# A nanobody against a Paramaledivibacter glycosyl transferase

A tyrosine, offering both an aromatic face and a hydrogen-bonding hydroxyl, stood on a helix of the target, a group 1 glycosyl transferase from Paramaledivibacter caminithermalis. Two acidic residues lay about a turn away, with a short strand and a tryptophan-bearing helix nearby.

Target sequence: MKPIYARSKVLLVPSICHEGFGRIIIEANINQVPVIASNVGGIKEAMGDGQVIIDDYLNINCFIDELNYLLNNYDWYKQLKKEALKNSIRFQETNLIQILNQFKV

Starting nanobody: EVQLAESGGGLVEPGGSLRLSCAASGRSVSKIRMGWGRQAPGKQRELVATISLSGNTLYVDSVKGRFTISRDNAKNTVYLQMNSLKPEDTAVYYCNALAKNDNGKYEDSWGQGTQVTVSS

The predicted pose of the binder on its target:
Amino acid sequence: MKPIYARSKVLLVPSICHEGFGRIIIEANINQVPVIASNVGGIKEAMGDGQVIIDDYLNINCFIDELNYLLNNYDWYKQLKKEALKNSIRFQETNLIQILNQFKV
Amino acid sequence: EVQLAESGGGLVEPGGSLRLSCAASGRSVSKIRMGWGRQAPGKQRELVATISLSGNTLYVDSVKGRFTISRDNAKNTVYLQMNSLKPEDTAVYYCNALAKNDNGKYEDSWGQGTQVTVSS
Repeated sequence: MKPIYARSKVLLVPSICHEGFGRIIIEANINQVPVIASNVGGIKEAMGDGQVIIDDYLNINCFIDELNYLLNNYDWYKQLKKEALKNSIRFQETNLIQILNQFKV
Repeated sequence: EVQLAESGGGLVEPGGSLRLSCAASGRSVSKIRMGWGRQAPGKQRELVATISLSGNTLYVDSVKGRFTISRDNAKNTVYLQMNSLKPEDTAVYYCNALAKNDNGKYEDSWGQGTQVTVSS
């Protein structure tokens, strides 16, 4: 599935396969767009500690529940925007993205 | 449908700690969104912490870092660990469950409440 974050202000990454979504997650986070993503492959490492990771990612209702909750609870949404920004800063400060690209890991 | 029974409230000095418990029946706490709300005198009830089906937690800014929501699936119980309590935390605390009803619409269920009083 492809990421969706146009006018919704939230990025969904409901991947069921091991793909390199780390850059899309970080790009969304730089723009203070929080991410709801599957717990597969390297997605968890890209998401850090403060965003929404779905373990039961074959259950679409988990994604729908998380998304609807955030869209109907603006204070929670604002808090997740802060967590997204923190995650983007984590990657910038450690240069982890640049290191990973340099070594292709 | 879901029955919620809170316990663990009480009177505590500022800076103290309390652990609230919410025993659930009728539904598994691992399959629905659980939470804690509070209602101070003369104010509307507000959610302060929630734990999703996936185990992800969210907190309002005023309690973040001080309160921790958790669950024990084997006991079908949700907890709120409240540390560094302030007089502003004085309220009746309610357990909350959000689940689909028979019509497929999400509905909140609330417990009876447990009083937390933080007095100097």

All complexes were computer models, and all binding outcomes were predicted from them rather than measured. Each variant was made from and compared with the parent sequence, the best design up to that point. Mutated residues were always the nanobody's, and their contact partners the target's. Numbering ran sequentially along each chain, without an antibody scheme.

## Phenylalanine in place of Leu98

Leu98, in CDR3, had no assignable partners because the starting nanobody could not be placed reliably. Predicted affinity rose with phenylalanine, and this variant became the parent sequence. The ring lay against the target's Tyr69 and Asn72, where its broad surface may have helped settle the complex.

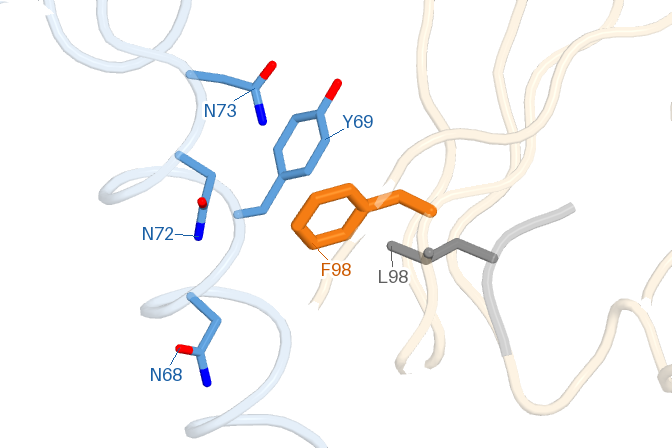
Phenylalanine (orange) in place of Leu98 (gray), with target Asn68, Tyr69, Asn72 and Asn73 (blue). Only one of the repeated predictions is pictured each time, with dashes for its possible hydrogen bonds; the description keeps to bonds found in a majority of the models.

## Serine in place of Arg33, aspartate in place of Asn56 and Tyr59

Arg33 of CDR1 formed salt bridges with target Asp65 and Glu66 and leaned on Tyr69. In CDR2, Asn56 touched Val52 and hydrogen-bonded to Glu66 and the Ile53 backbone, while the backbone of Tyr59 bonded to Gln79. Predicted affinity fell steeply, and no dependable pose remained. Removing a positive charge and adding two negative ones probably suited this acidic surface poorly.

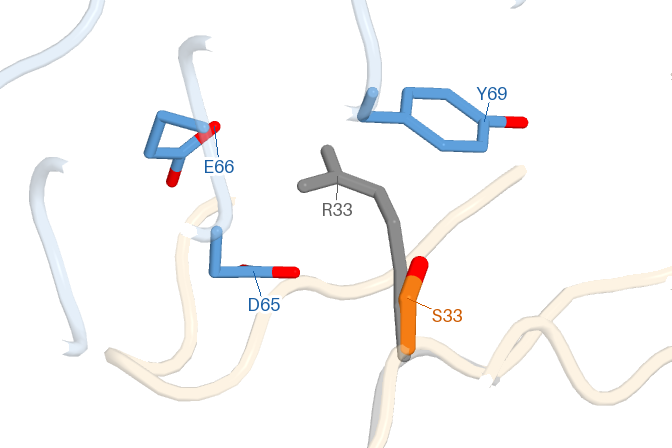
Serine in place of Arg33, overlaid on the parent's pose, with target Asp65, Glu66 and Tyr69.

## Lysine in place of Asn56

Here Asn56, which linked the target's strand and Glu66, was mutated alone. Predicted affinity fell, and the nanobody's placement became uncertain. A short amide that could bond to backbone apparently mattered more than a charge complementary to Glu66.

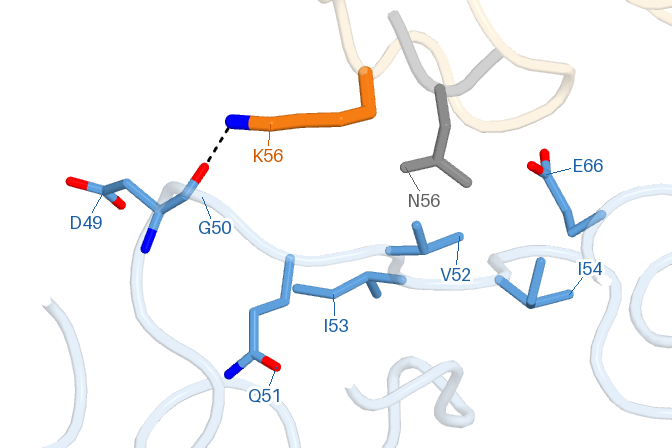
Lysine in place of Asn56, with target Val52, Ile53 and Glu66.

## Histidine in place of Arg33, proline in place of Ala99

Arg33 paired with target Asp65 and Glu66, whereas Ala99 of CDR3 had no lasting partner. Predicted affinity held level. Histidine hydrogen-bonded to Glu66 and rested on Tyr69, and proline made no steady contact, suggesting that the salt bridges were replaceable.

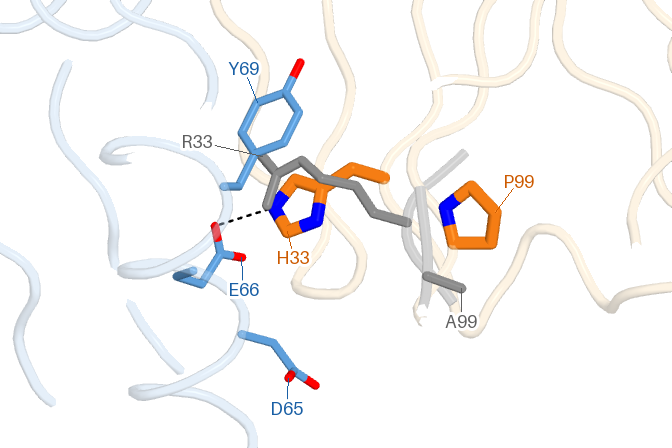
Histidine in place of Arg33 and proline in place of Ala99, with target Asp65, Glu66 and Tyr69.

## Valine in place of Leu58

Leu58 of CDR2 sat against the target's Trp76 and Leu80. Shortening it made little difference to predicted affinity. Valine reached only Trp76, so the Leu80 contact seemed dispensable in this setting.

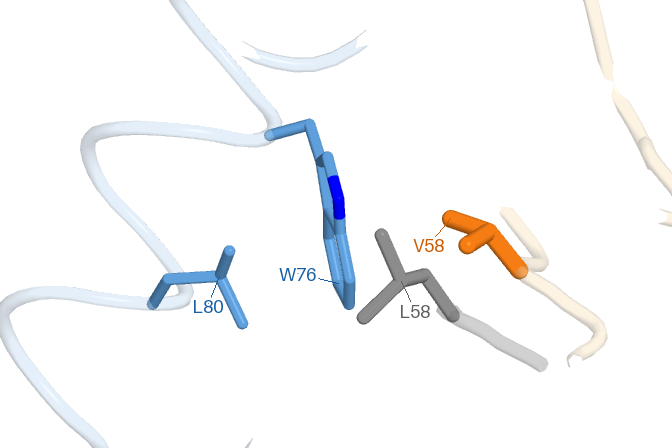
Valine in place of Leu58, with target Trp76 and Leu80.

## Glutamate in place of Thr50, isoleucine in place of Leu53

Within CDR2, Thr50 touched target Tyr69, and Leu53 met Asp65 through packing and a backbone hydrogen bond. A large fall in predicted affinity followed, leaving no trustworthy pose. A carboxylate crowded against aromatic residues could have been costly, although neither mutation was tested alone.

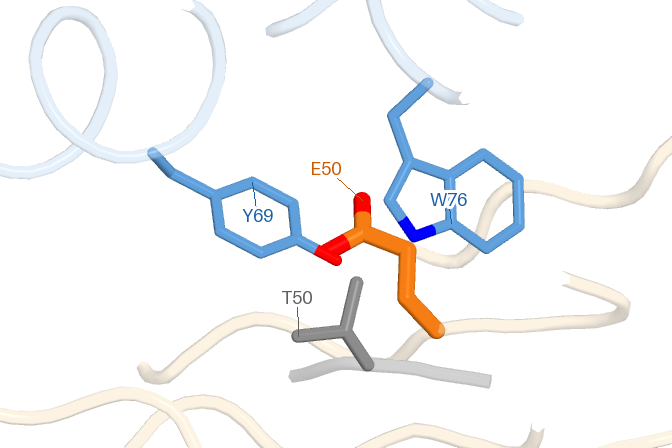
Glutamate in place of Thr50, with target Tyr69 and Trp76.

## Histidine in place of Ser54

The nanobody's Ser54, in CDR2, touched target Ile54 and Cys62 and hydrogen-bonded to Glu66. Predicted affinity was essentially unchanged. Histidine bonded to Asp65 instead. Nanobody Arg33 lost its salt bridge to Asp65 while framework Asp61 gained one to Lys86, so gains may have offset losses.

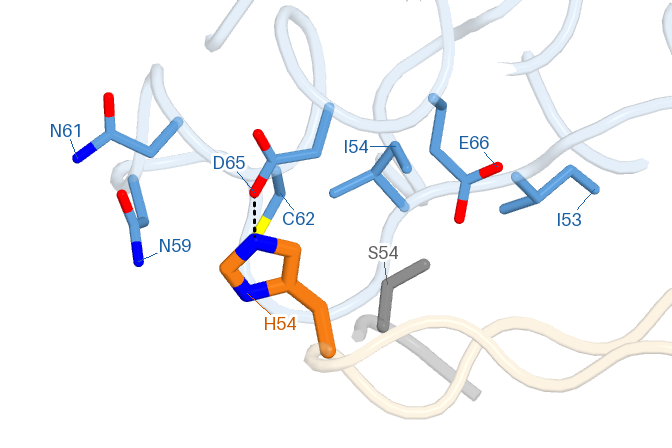
Histidine in place of Ser54, with target Ile54, Cys62, Asp65 and Glu66.

## Methionine in place of Arg33, tyrosine in place of Ser52 and Asn56

All three original residues, including Ser52 of CDR2, made polar contacts with target Glu66. Predicted affinity dropped sharply, and the model found no convincing arrangement. Replacing three partners of one carboxylate while adding two bulky rings plausibly disrupted the fit.

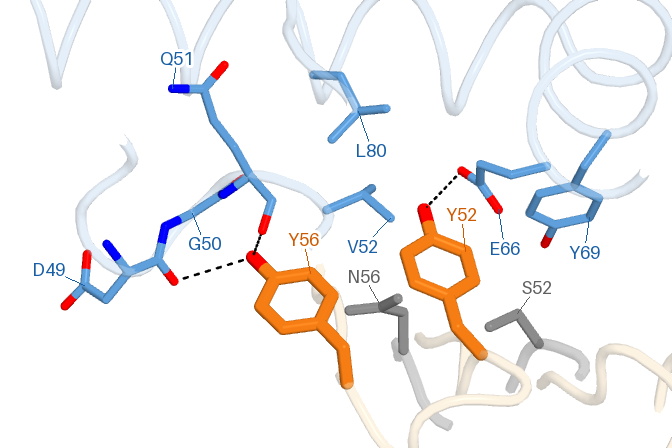
Tyrosine in place of both Ser52 and Asn56, with target Val52, Glu66 and Tyr69.

## Tyrosine in place of Phe98

Phe98 lay against target Tyr69 and Asn72. Adding a hydroxyl left predicted affinity about where it was. The new ring kept the Tyr69 contact, perhaps the more important of the two, and gained no hydrogen bond.

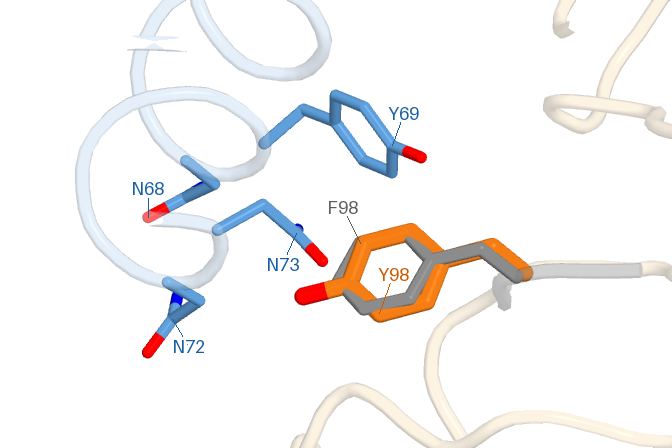
Tyrosine in place of Phe98, with target Tyr69 and Asn72.

## Threonine in place of Ser52, lysine in place of Tyr59, aspartate in place of Phe98

Ser52 bonded to target Glu66, the Tyr59 backbone bonded to Gln79, and Phe98 covered Tyr69 and Asn72. Together the mutations lowered predicted affinity, and contacts could no longer be assigned. Losing nonpolar surface at position 98 was a plausible cause, though not an isolated one.

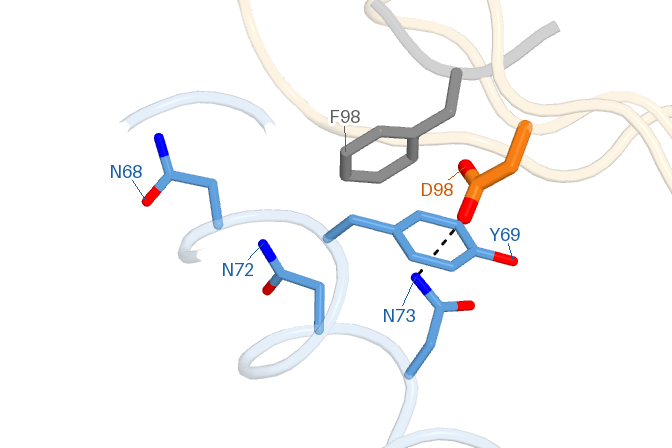
Aspartate in place of Phe98, with target Tyr69 and Asn72.

## Phenylalanine in place of Thr50, arginine in place of Leu53

Thr50 adjoined the target's Tyr69, and Leu53 its Asp65. Predicted affinity fell, with no well-defined complex. Both variants that altered this pair had fared poorly, perhaps because position 50 lacked room for a larger side chain.

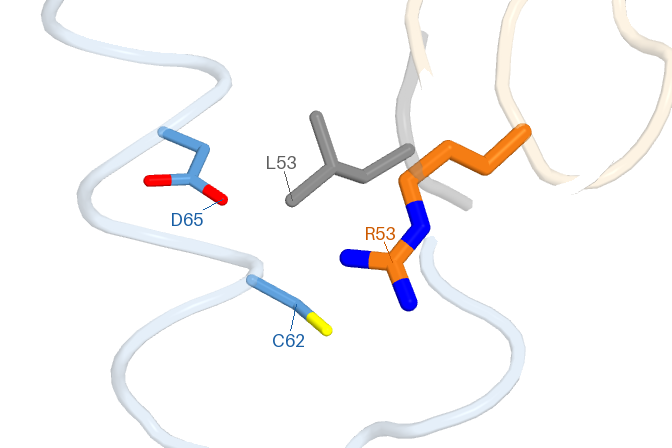
Arginine in place of Leu53, with target Cys62 and Asp65.

## Histidine in place of Ser52, isoleucine in place of Leu58

Ser52 hydrogen-bonded to target Glu66, and Leu58 contacted Trp76 and Leu80. Predicted affinity scarcely moved, although the nanobody shifted. Both new residues preserved those contacts, and histidine added a bond to the Ile53 backbone. Lost interactions with target Asp65 may have cancelled the gain.

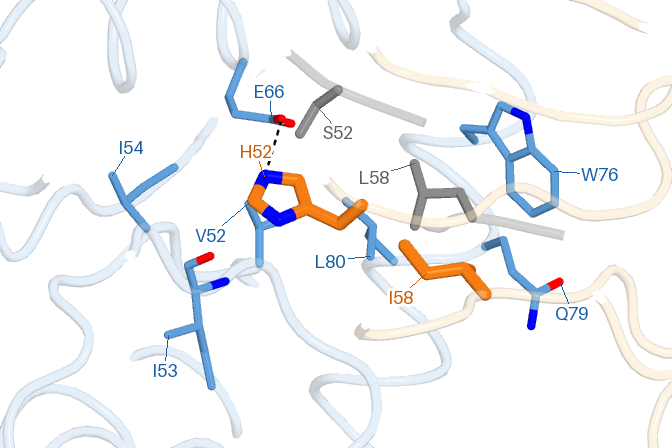
Histidine in place of Ser52 and isoleucine in place of Leu58, with target Ile53, Glu66, Trp76 and Leu80.

## Histidine in place of Arg33, asparagine in place of Asp108

Arg33 still bridged target Asp65 and Glu66, and Asp108 of CDR3 had no stable contact. Predicted affinity rose, and both mutations entered the parent sequence. His33 bonded to Glu66 and lay on Tyr69, while Asn108 bonded to Asn73. Because histidine had brought no gain alongside Pro99, the new amide was the likelier contributor, but it was never tested alone.

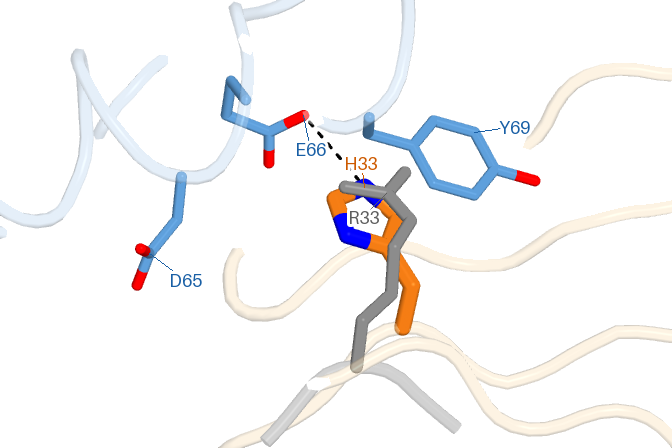
Histidine in place of Arg33, with target Asp65, Glu66 and Tyr69.

## Leucine in place of Phe98

Phe98 now touched target Asn68, Tyr69 and Asn72. Restoring the original leucine had no clear effect on predicted affinity. It reached the same three residues, suggesting that the ring, helpful at first, was unnecessary in this background. The parent sequence kept phenylalanine.

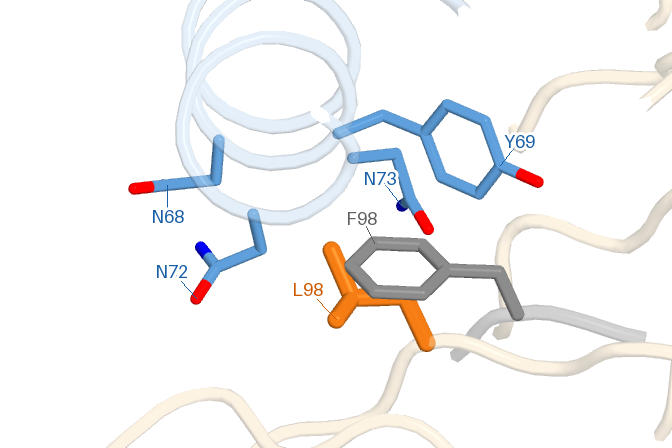
Leucine in place of Phe98, with target Asn68, Tyr69 and Asn72.

## Alanine in place of Ser54, phenylalanine in place of Tyr59

In this parent, Ser54 bonded to the backbone of target Asp55, and Tyr59 used its own backbone to engage Gln79. Predicted affinity stayed similar without the two hydroxyls. Alanine only grazed the target, but phenylalanine retained the backbone bond, and nanobody Ser52 regained a bond to Glu66, possibly compensating.

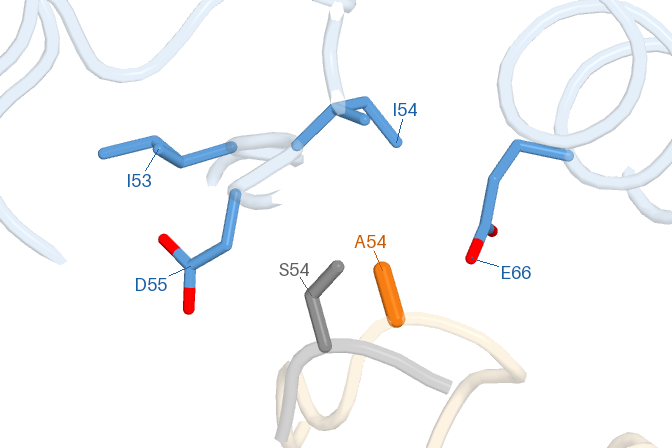
Alanine in place of Ser54, with target Ile53, Ile54, Asp55 and Glu66.

## Asparagine in place of His33, serine in place of Leu53

His33 engaged target Glu66 and Tyr69, while Leu53 by now merely brushed Glu66. This pair raised predicted affinity and was carried forward. Asn33 kept the Glu66 hydrogen bond and the Tyr69 contact, and Ser53 remained peripheral, so the contacts did not explain the gain.

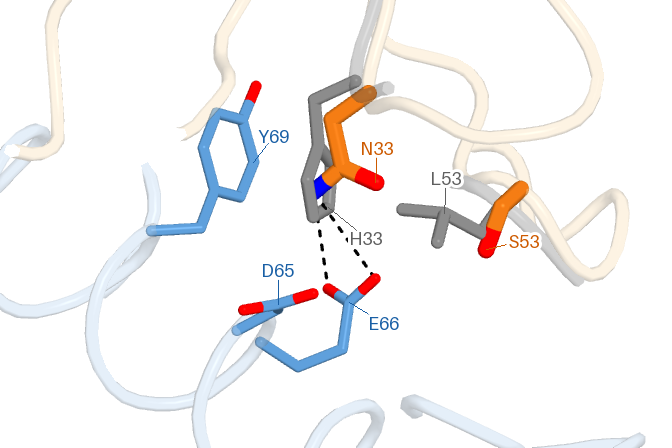
Asparagine in place of His33 and serine in place of Leu53, with target Asp65, Glu66 and Tyr69.

## Valine in place of Asn56

Asn56 lay along target Val52 and Ile53, hydrogen-bonded to the latter's backbone. With this single mutation, predicted affinity fell markedly. Valine made only glancing contact with Gln51 and Ile53, and nanobody Thr50, Ser54 and Asp61 also lost hydrogen bonds. As the lysine variant had suggested, the amide probably anchored CDR2 to the strand.

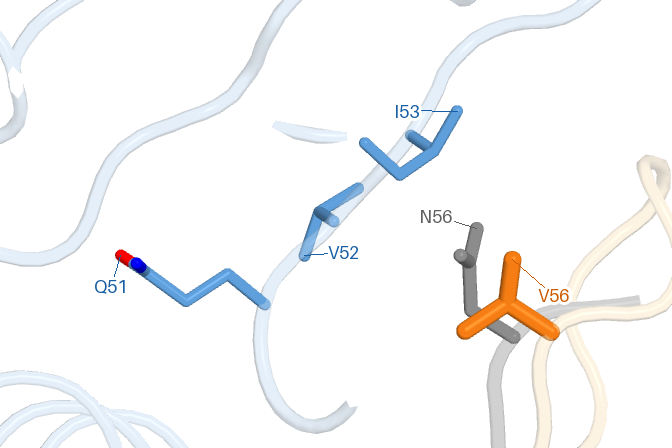
Valine in place of Asn56, with target Gln51, Val52 and Ile53.

## Valine in place of Leu58, tyrosine in place of Phe98, alanine in place of Asn108

Leu58 contacted target Trp76, Gln79, Leu80 and Glu83; Phe98 covered Asn68, Tyr69 and Asn72; and Asn108 bonded to Asn73. Predicted affinity plunged, and the pose became unreliable. The first two mutations had been tolerated singly in an earlier parent, which cast suspicion on losing Asn108, although a combined effect remained possible.

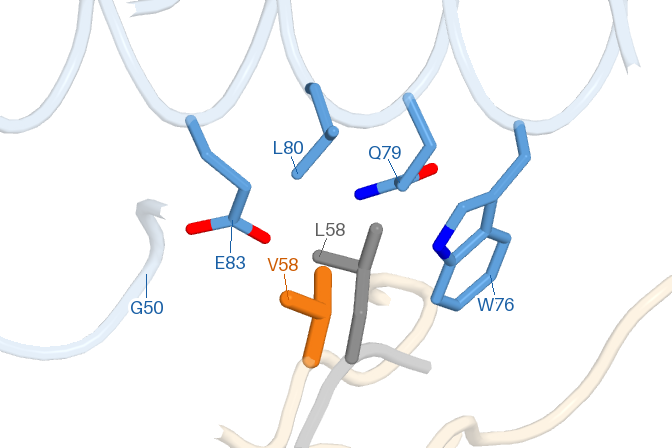
Valine in place of Leu58, with target Trp76, Gln79, Leu80 and Glu83.

## Histidine in place of Asn33, arginine in place of Ser52, asparagine in place of Leu58

Asn33 bonded to target Glu66, Ser52 hardly reached it, and Leu58 rested on the Trp76 helix. Predicted affinity rose, and all three mutations were kept. Arg52 formed a salt bridge with Glu66 and lay against Tyr69, while His33 bonded to the Asp65 backbone. Asn58 bonded to the Gly50 backbone and still touched Trp76 and Leu80. Charge pairing and the new backbone bonds may both have contributed.

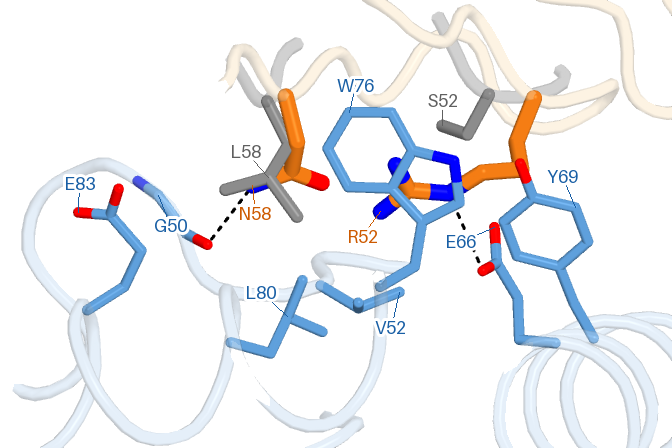
Arginine in place of Ser52 and asparagine in place of Leu58, with target Gly50, Glu66, Tyr69 and Trp76.

## What the target wanted from a binder

That last variant was the best overall, with predicted affinity far above the start and a confidently modelled interface. It differed from the starting nanobody by Arg52, Ser53, His33, Asn58, Phe98 and Asn108.

Final sequence: EVQLAESGGGLVEPGGSLRLSCAASGRSVSKIHMGWGRQAPGKQRELVATIRSSGNTNYVDSVKGRFTISRDNAKNTVYLQMNSLKPEDTAVYYCNAFAKNDNGKYENSWGQGTQVTVSS

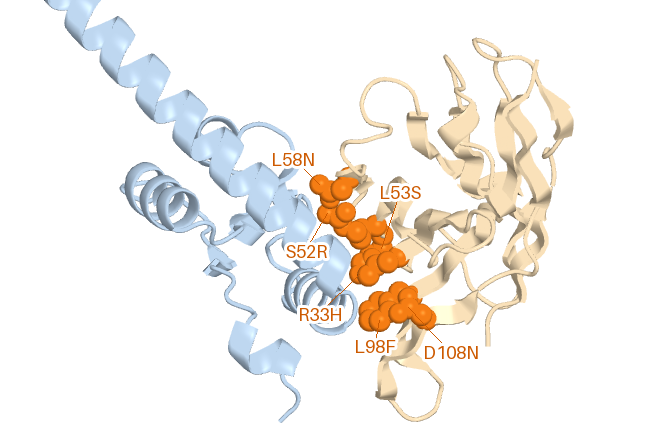
The final complex, with the target pale blue, the nanobody pale orange and side chains differing from the start as orange spheres.

The predictions favored surrounding target Tyr69 with a small threonine at nanobody position 50, histidine or asparagine at 33, and an aromatic or leucine side chain at 98. Asn56, bonded to the strand backbone, had the clearest support from single mutations. Arg52 opposite Glu66, Asn58 beside Gly50 and Trp76, and Asn108 opposite Asn73 were favored in combination with other changes. The unmutated framework extended the interface, with Leu47 and Val60 against target Trp76, Asp61 paired with Lys82 and Lys86, and Lys64 paired with Glu83.

Position 54 tolerated both smaller and larger residues. The predictions disfavored replacing Asn56, as well as combinations that enlarged Thr50, put aspartate at 98, removed the amide at 108 or added negative charge near target Asp65 and Glu66.